The target is a recombinase family protein from Vibrio vulnificus.

Target sequence: MKLGLIADDRDRDIQMRALCPVCDEVVVGDMTLLLSRLSPSDVVLVWRIDKLGRSLDELSKRIKDVHSAGAEVRFLHEHVSSRDLEVSQLIEVMRKLEV

Starting nanobody, numbered sequentially along the chain: QVQLVETGGGLVQTGGSLRLSCKASGRTISSYTMGWFRQAPGKERDFVAKISGSGSSTTYADSVKGRFTISRDNASNMVYLLMNNLKPEDTAVYYCAAVHESIIPIRNTGSRYYWGQGTQVTVSS

Computed backbone of the complex, before any changes:
Amino acid sequence: MKLGLIADDRDRDIQMRALCPVCDEVVVGDMTLLLSRLSPSDVVLVWRIDKLGRSLDELSKRIKDVHSAGAEVRFLHEHVSSRDLEVSQLIEVMRKLEV
Amino acid sequence: QVQLVETGGGLVQTGGSLRLSCKASGRTISSYTMGWFRQAPGKERDFVAKISGSGSSTTYADSVKGRFTISRDNASNMVYLLMNNLKPEDTAVYYCAAVHESIIPIRNTGSRYYWGQGTQVTVSS
């Protein structure tokens, strides 16, 4: 299943417009609810990387939680996946530099 | 968790009426989009009607518009489907469904709902 995650912010309408054509359902603003709905092989679609997390720690944790459920995140604007080697390595390095 | 139990199914003559009820338990349904689906033998489960958490927005399948009415009573944790002018084509197992309102289903059949066990409706000619 393709699940969209929308940050409940001022960009809600553009996120919805980007995600509606490609998702089976969309979750607004509730990561805990999203995680509870995931099954293995599901894909989480997010418009832009910054809509998944406000900090590198939050972003890293949320990607880890999605991967623990057997799913992946795809970012539409950046055209990348959370399972891409370059993306996961970059996020981990940036998170460590934040500490 | 939400558990759903349907009642009110049965045998009715063409042109008759039935009212289906869905009792929800485990959580209050005021934050849930509620719906009715139906499945005839050998067919896929079809959308019938849905109602928003507040009850302010309703949507119907074209085949039931003007004949069926969905309603809810959040105080009693109940959802209803009033079925008027029933036709043999309405014969199916009717399912109550629930999904949290923070989830916006894009496809009525593609979303993961909580489901009831179903109640049989049979419309004789």

Every structure and change in binding here comes from a computer prediction, with nothing measured at the bench.

We begin with His100Phe/Gly110Phe in the binder's CDR3 loop. His100 rests against the target's Leu33, while Gly110 only grazes its Met1 and Asp24. With these changes, the complex is predicted to form far less readily. The model cannot place the variant reliably. Either new ring might crowd the site, but the pair cannot be separated.

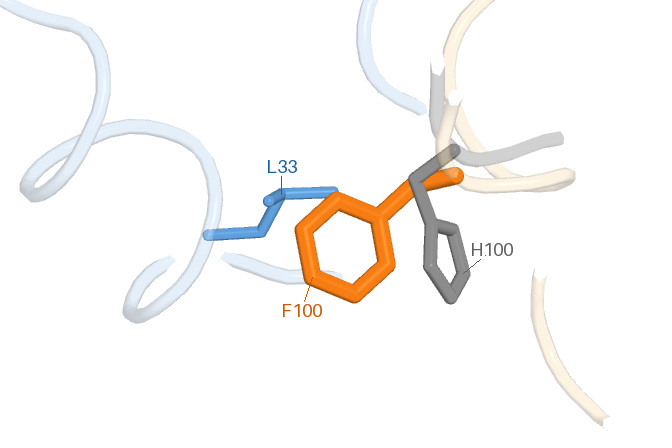
His100Phe near Leu33, with the old side chain gray, the new one orange and target residues blue. Only one of the repeated predictions is pictured each time, with dashes for its possible hydrogen bonds; the discussion ignores those that don't recur across predictions.

Next is Arg112Met. The binder's Arg112 touches the target's Met1, hydrogen bonds with Glu25 and Arg37, and forms a salt bridge with Asp42. The change reduces predicted binding and leaves the pose uncertain. Methionine cannot supply arginine's polar side-chain contacts, and perhaps nothing compensates.

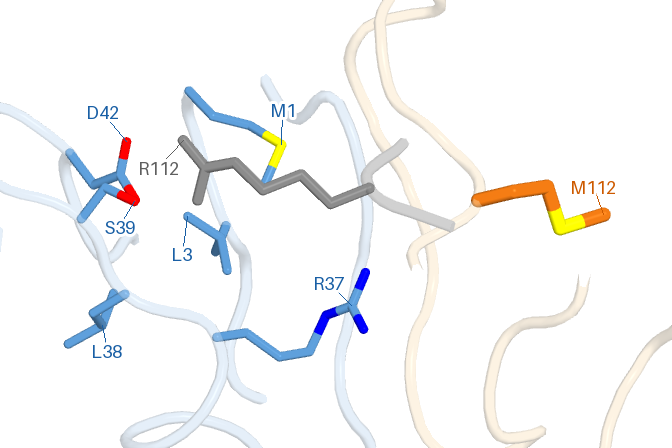
Arg112Met overlaid on the earlier pose, near the target's Met1, Arg37 and Asp42.

Arg112Gly removes that side chain, which reaches the target's Met1 and Asp42, altogether. Compared with the running best, this binder shows a loss of predicted affinity. No dependable pose emerges, and glycine may loosen the loop as well as shed contacts.

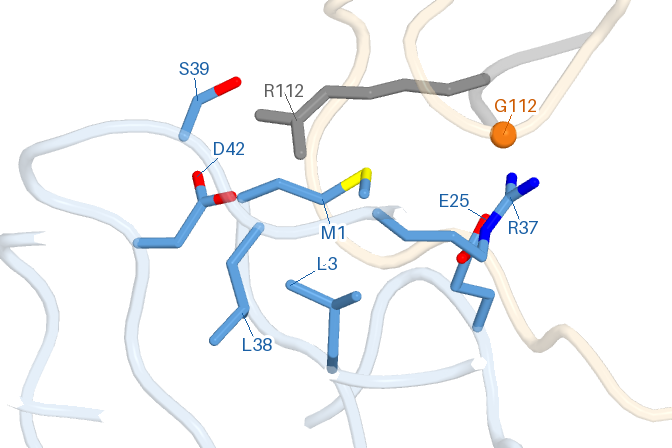
Arg112Gly overlaid on the earlier pose, near the target's Glu25, Arg37 and Asp42.

His100Arg/Ser102Ile alters the binder's contact with the target's Leu33, along with a serine whose backbone hydrogen bonds to Val28. The variant is expected to associate much less readily than the running best. Its placement is unclear, and we cannot tell which change is responsible.

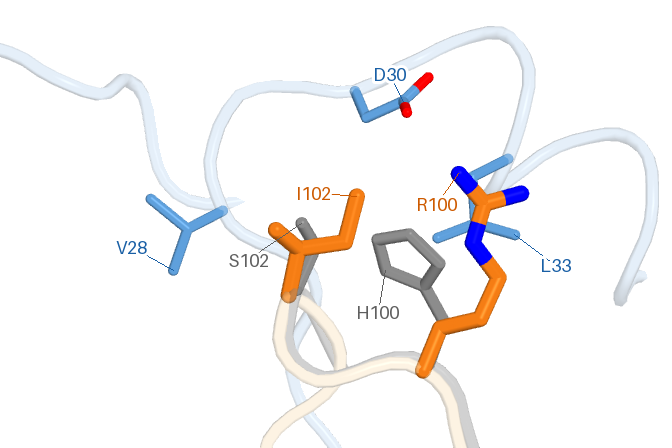
His100Arg/Ser102Ile beside the target's Val28, Asp30 and Leu33.

The following step is Ile106Tyr/Gly110Asp. Binder Ile106 nestles among the target's Cys20, Asp24, Glu25 and Val26, with a backbone hydrogen bond to Asp24, which Gly110 skims. The modelled hold on the target is far looser, with no settled pose. Tyrosine could be too bulky here, though the aspartate may contribute.

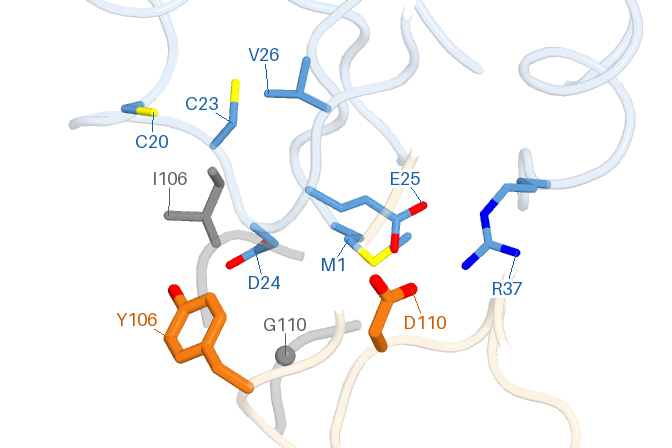
Ile106Tyr/Gly110Asp overlaid on the earlier pose, near the target's Cys20, Asp24 and Val26.

Arg112Tyr puts an aromatic ring in place of the arginine that pairs with the target's Asp42. The complex is predicted to form less readily. The pose is again doubtful, possibly because the salt bridge goes unreplaced.

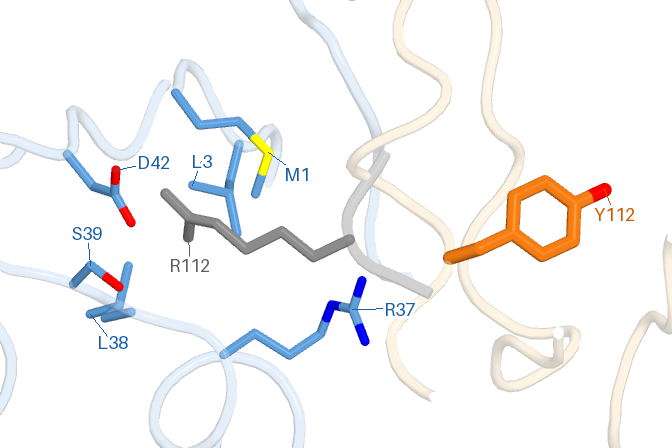
Arg112Tyr overlaid on the earlier pose, near the target's Met1, Arg37 and Asp42.

Arg112Trp tries a larger ring at the same spot beside the target's Met1 and Arg37. It does essentially nothing to predicted binding, and the running best stays. Trp112 makes no lasting contact. Instead, binder Asn108 meets the target's Met1 and Asp24, and Ser111 hydrogen bonds to Glu25, while Ile106 loses its packing against Asp24 and Val26. The rearrangement seems to compensate, suggesting that the arginine is replaceable.

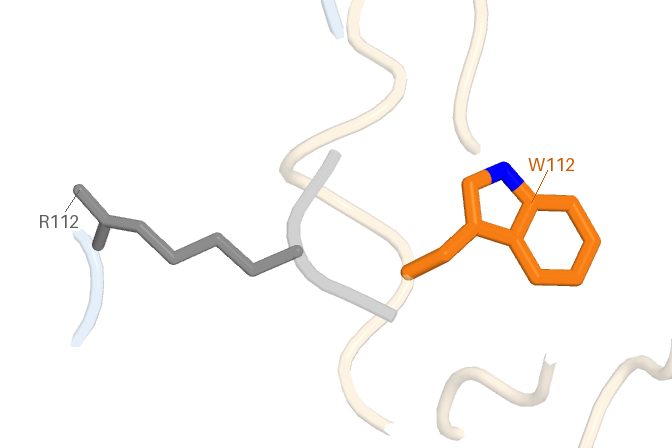
Arg112Trp with the old binder laid onto the new pose, and no target residue close enough to draw.

Ile106Val trims one carbon from the binder side chain lying against the target's Cys20 and Val26. This binder shows lower computed affinity than the running best. Its pose is unresolved, but valine may be too short to fill the space.

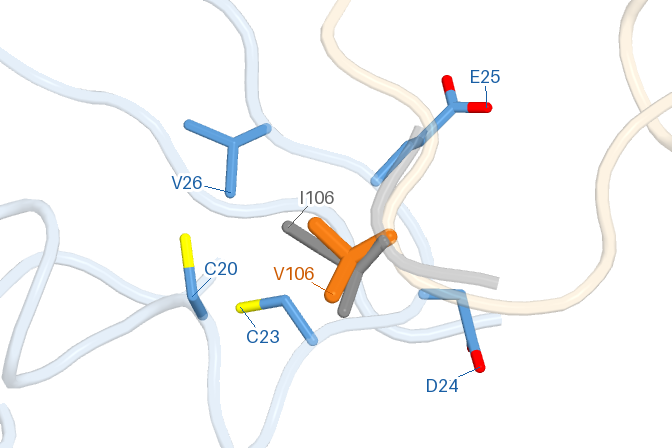
Ile106Val beside the target's Cys20, Asp24, Glu25 and Val26.

Ile103Leu reshapes a binder side chain that sits against the target's Glu25, Leu33 and Arg37. The variant is predicted to associate far less readily, and no convincing complex appears. Leucine is the same size as isoleucine but branches farther from the backbone, so shape probably matters here beyond hydrophobicity.

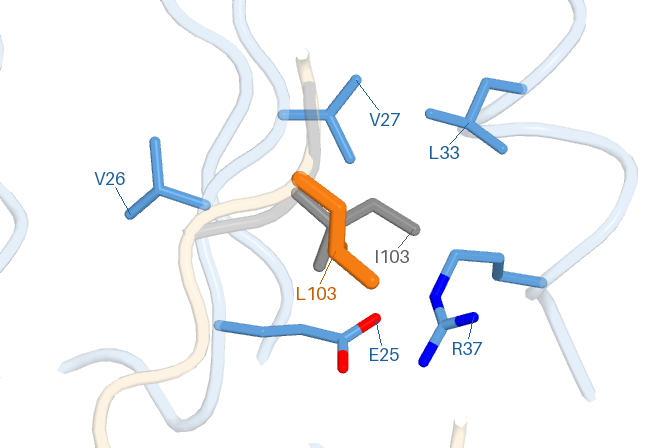
Ile103Leu among the target's Glu25, Leu33 and Arg37.

Ser102Arg lengthens a binder residue whose only contact is a backbone hydrogen bond with the target's Val28. The predicted hold is firmer, and this becomes the running best. Arg102 keeps that bond and reaches the target's Asp30, touching it and forming a salt bridge. The likely benefit is a new charge pair at no cost to the backbone pairing.

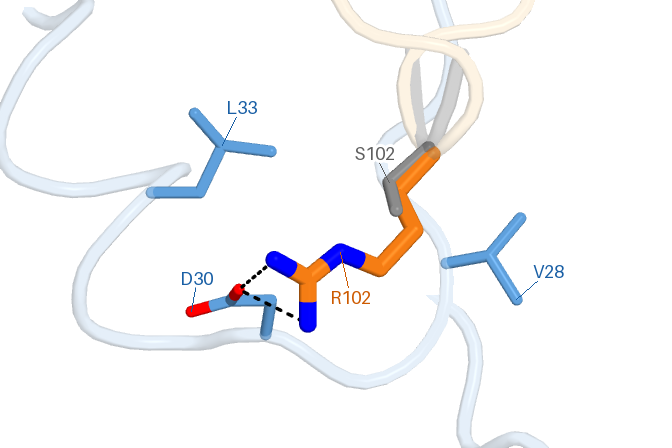
Ser102Arg beside the target's Val28, Asp30 and Leu33.

On this new background comes Arg107Glu. Binder Arg107 hydrogen bonds to the backbones of the target's Cys23 and Asp24 and forms a salt bridge with Asp24. After the change, the complex is expected to form much less readily. There is no trustworthy pose, but glutamate would plausibly turn attraction to Asp24 into repulsion.

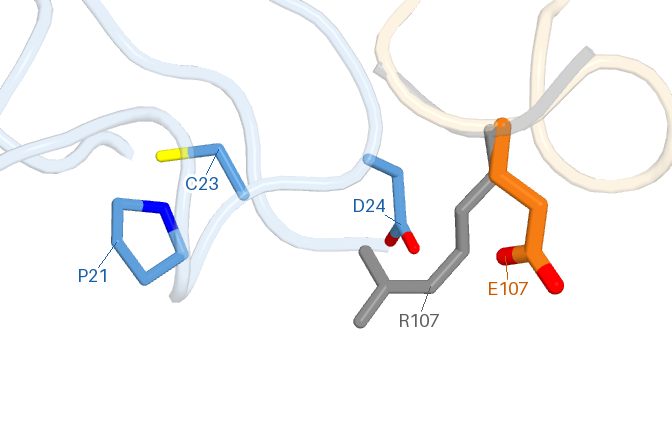
Arg107Glu near the target's Pro21, Cys23 and Asp24.

In Ile103Val/Gly110Glu, the binder's isoleucine contacts the target's Glu25, Leu33 and Arg37, while the glycine now has no consistent partner. The pair improves predicted binding and is carried forward. Val103 keeps the same neighbors, and Glu110 finds no steady contact. Binder Arg107 settles against Asp24 as Ile106 loses its packing there, and Arg112 trades Asp42 for a salt bridge with Glu25, coming close to the like charge of Arg37. Valine preserves branching next to the backbone, which may suit this site, but neither change can be credited alone.

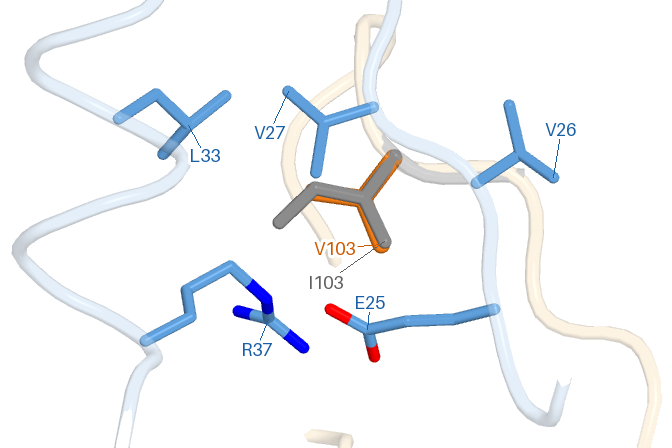
Ile103Val among the target's Glu25, Leu33 and Arg37.

Ile106Val returns in this setting, where the binder's isoleucine touches the target's Cys20 and Glu25. Compared with the running best, the variant loses predicted affinity. Val106 keeps Cys20 and the backbone bond to Asp24, but lies against Asp24 instead of Glu25, and binder Arg102 loses its packing against Asp30. On both backgrounds, isoleucine's extra reach appears useful.

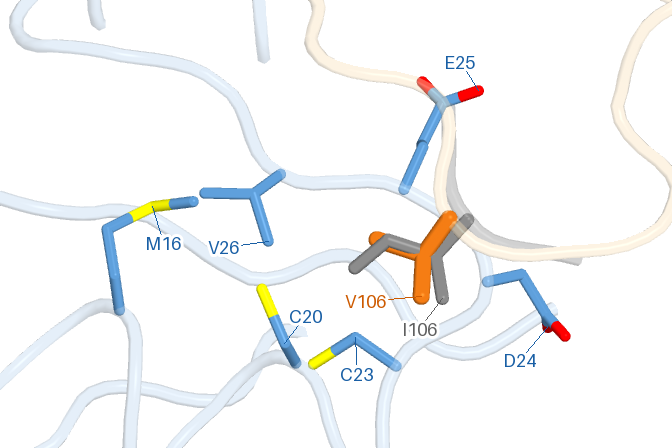
Ile106Val near the target's Cys20, Asp24, Glu25 and Val26.

Val103Gln puts a longer, polar side chain at the binder position facing the target's Glu25, Leu33 and Arg37. The variant is modelled to associate less readily. The binder adopts another pose, with Gln103 just brushing the target's Arg54. Glutamine probably fits poorly where a compact hydrophobic group sat.

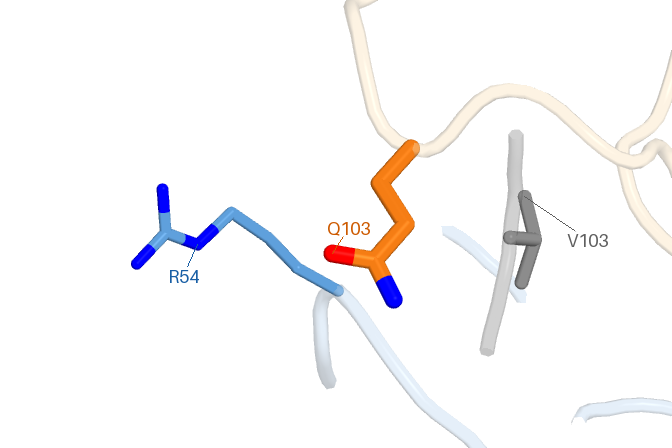
Val103Gln near the target's Arg54, with the old binder laid onto the new pose.

Next comes Ser111Asn/Arg112Ser. Binder Ser111 has no regular partner, while Arg112 touches the target's Met1, pairs with Glu25 and hydrogen bonds with Arg37 despite their shared charge. The computed hold is firmer, giving a new running best. Ser112 hydrogen bonds to Glu25 and keeps the backbone bond to Arg37, Asn111 makes no stable contact, and binder Arg107 gains contact with Pro21. Serine may relieve repulsion while retaining a polar link, which glycine and methionine side chains cannot offer, though Asn111 could also help.

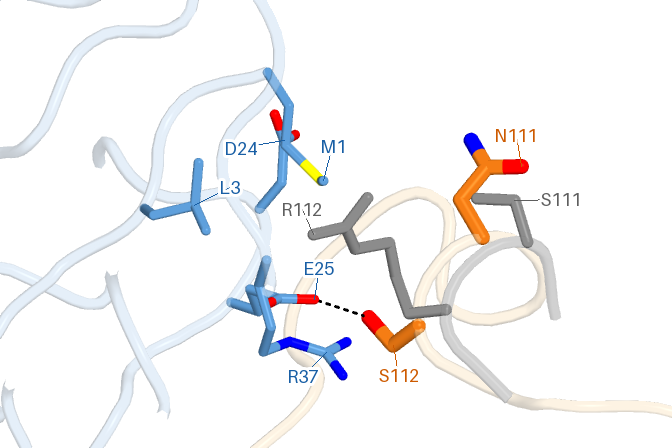
Ser111Asn/Arg112Ser near the target's Met1, Glu25 and Arg37.

Val103Gln/Ser112Asp changes two binder residues that both contact the target's Glu25 and Arg37. The complex is predicted to form far less readily, and its arrangement is uncertain. Glutamine was already unfavorable alone, and aspartate may add repulsion from Glu25.

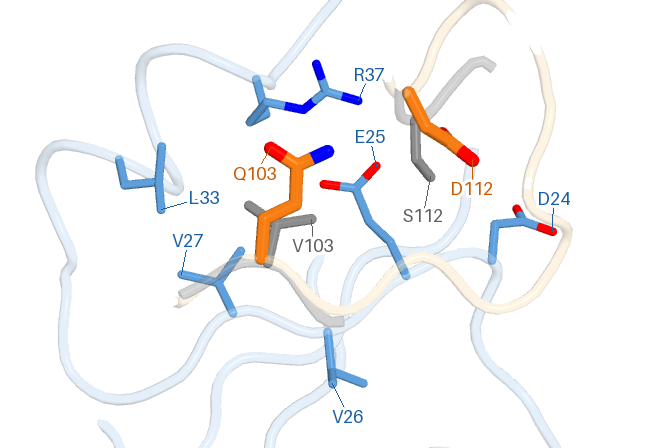
Val103Gln/Ser112Asp near the target's Glu25, Leu33 and Arg37.

Val103Pro/Ser112Tyr replaces the same valine against the target's Leu33 and the serine bonded to its Glu25. The changes sharply reduce predicted binding, leaving no credible pose. Proline might distort the binder's paired backbone, and tyrosine might not fit in serine's place, but their effects are entangled.

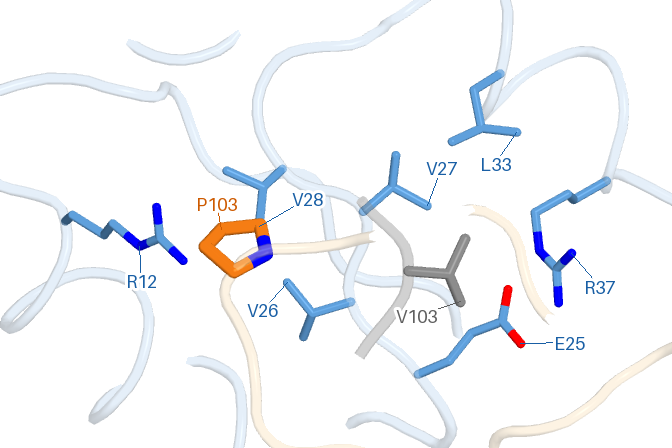
Val103Pro overlaid on the earlier pose, near the target's Glu25, Val26, Leu33 and Arg37.

Now consider Ile104Leu/Asn108Thr. Binder Ile104 lies against the target's Met16 and Val28 and shares a backbone hydrogen bond with Val26, while Asn108 only skirts Asp24. This binder shows a loss of predicted affinity. Both new residues keep those contacts, yet binder Arg107 loses its hydrogen bond to Cys20 and its contact with Pro21. A subtle loop shift could be responsible, arising from either change.

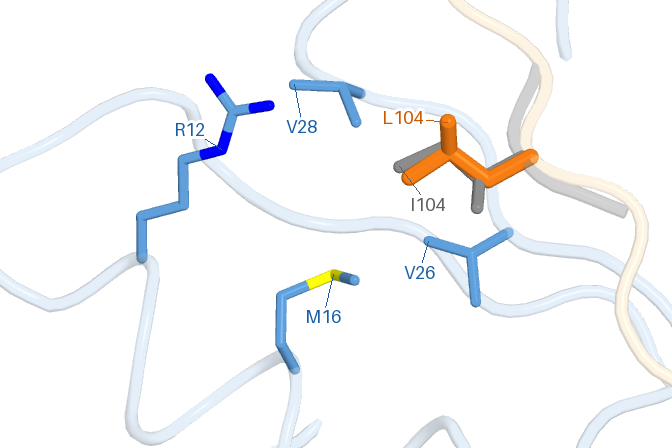
Ile104Leu near the target's Met16, Val26 and Val28.

His100Ser/Val103Asp swaps both binder residues that lean on the target's Leu33. The variant is expected to associate much less readily than the running best. The model offers no reliable placement. A small serine and a charged aspartate would probably cover Leu33 poorly, and the aspartate could also repel Glu25.

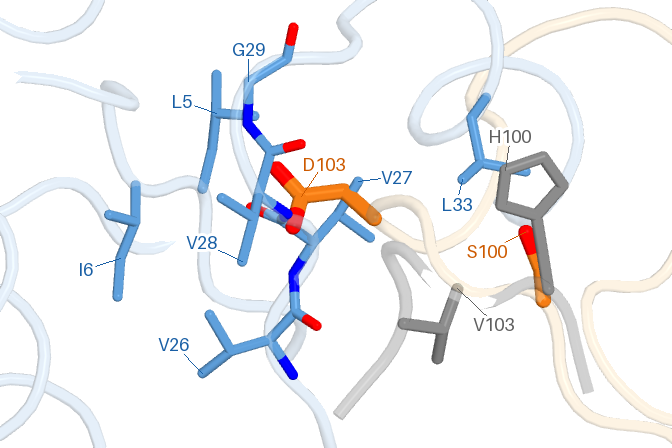
His100Ser/Val103Asp overlaid on the earlier pose, near the target's Val26, Val28 and Leu33.

The best design overall carries Ser102Arg/Ile103Val/Gly110Glu/Ser111Asn/Arg112Ser. It is predicted to bind far better than the start, although confidence in its interface is only moderate.

Its sequence is: QVQLVETGGGLVQTGGSLRLSCKASGRTISSYTMGWFRQAPGKERDFVAKISGSGSSTTYADSVKGRFTISRDNASNMVYLLMNNLKPEDTAVYYCAAVHERVIPIRNTENSYYWGQGTQVTVSS

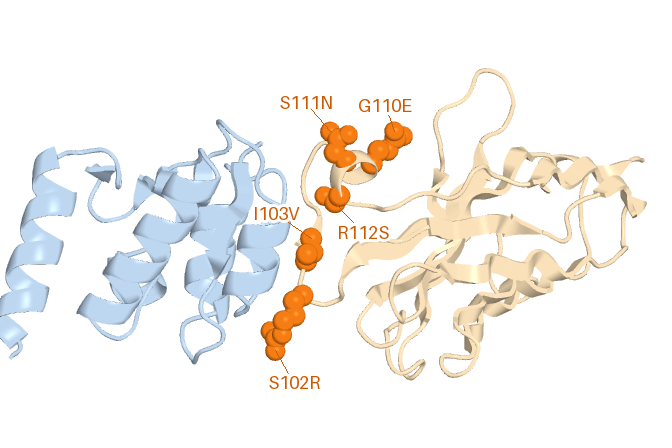
The whole final complex, with the target pale blue, the binder pale orange and the changed side chains as orange spheres.

For this target, the predictions favor a CDR3 that runs along the exposed strand, with the backbones of binder residues 102, 104, 106 and 107 hydrogen bonding to the target's Val28, Val26 and Asp24. Hydrophobic side chains that branch next to the backbone suit this stretch: valine or isoleucine at 103 against the target's Leu33, isoleucine at 104 against Met16 and Val28, and isoleucine at 106 against Cys20 and Val26. Binder His100 also covers Leu33, though it was never changed alone.

The models prefer arginine at binder position 102, where it reaches an acidic partner (the target's Asp30 at first, Asp8 in the best design). They also prefer it at 107, where it finally hydrogen bonds to the backbones of the target's Cys20, Pro21 and Cys23. At 112, a small, neutral serine serves well between the target's Glu25 and Arg37, at least alongside Asn111.

The predictions argue against leucine or glutamine at binder position 103, a shorter side chain at 106 and a negative charge at 107. Methionine, glycine and tyrosine at 112 are disfavored too. Proline or aspartate at 103, tyrosine at 106 and aspartate at 112 also look risky, though each was tried only together with another change.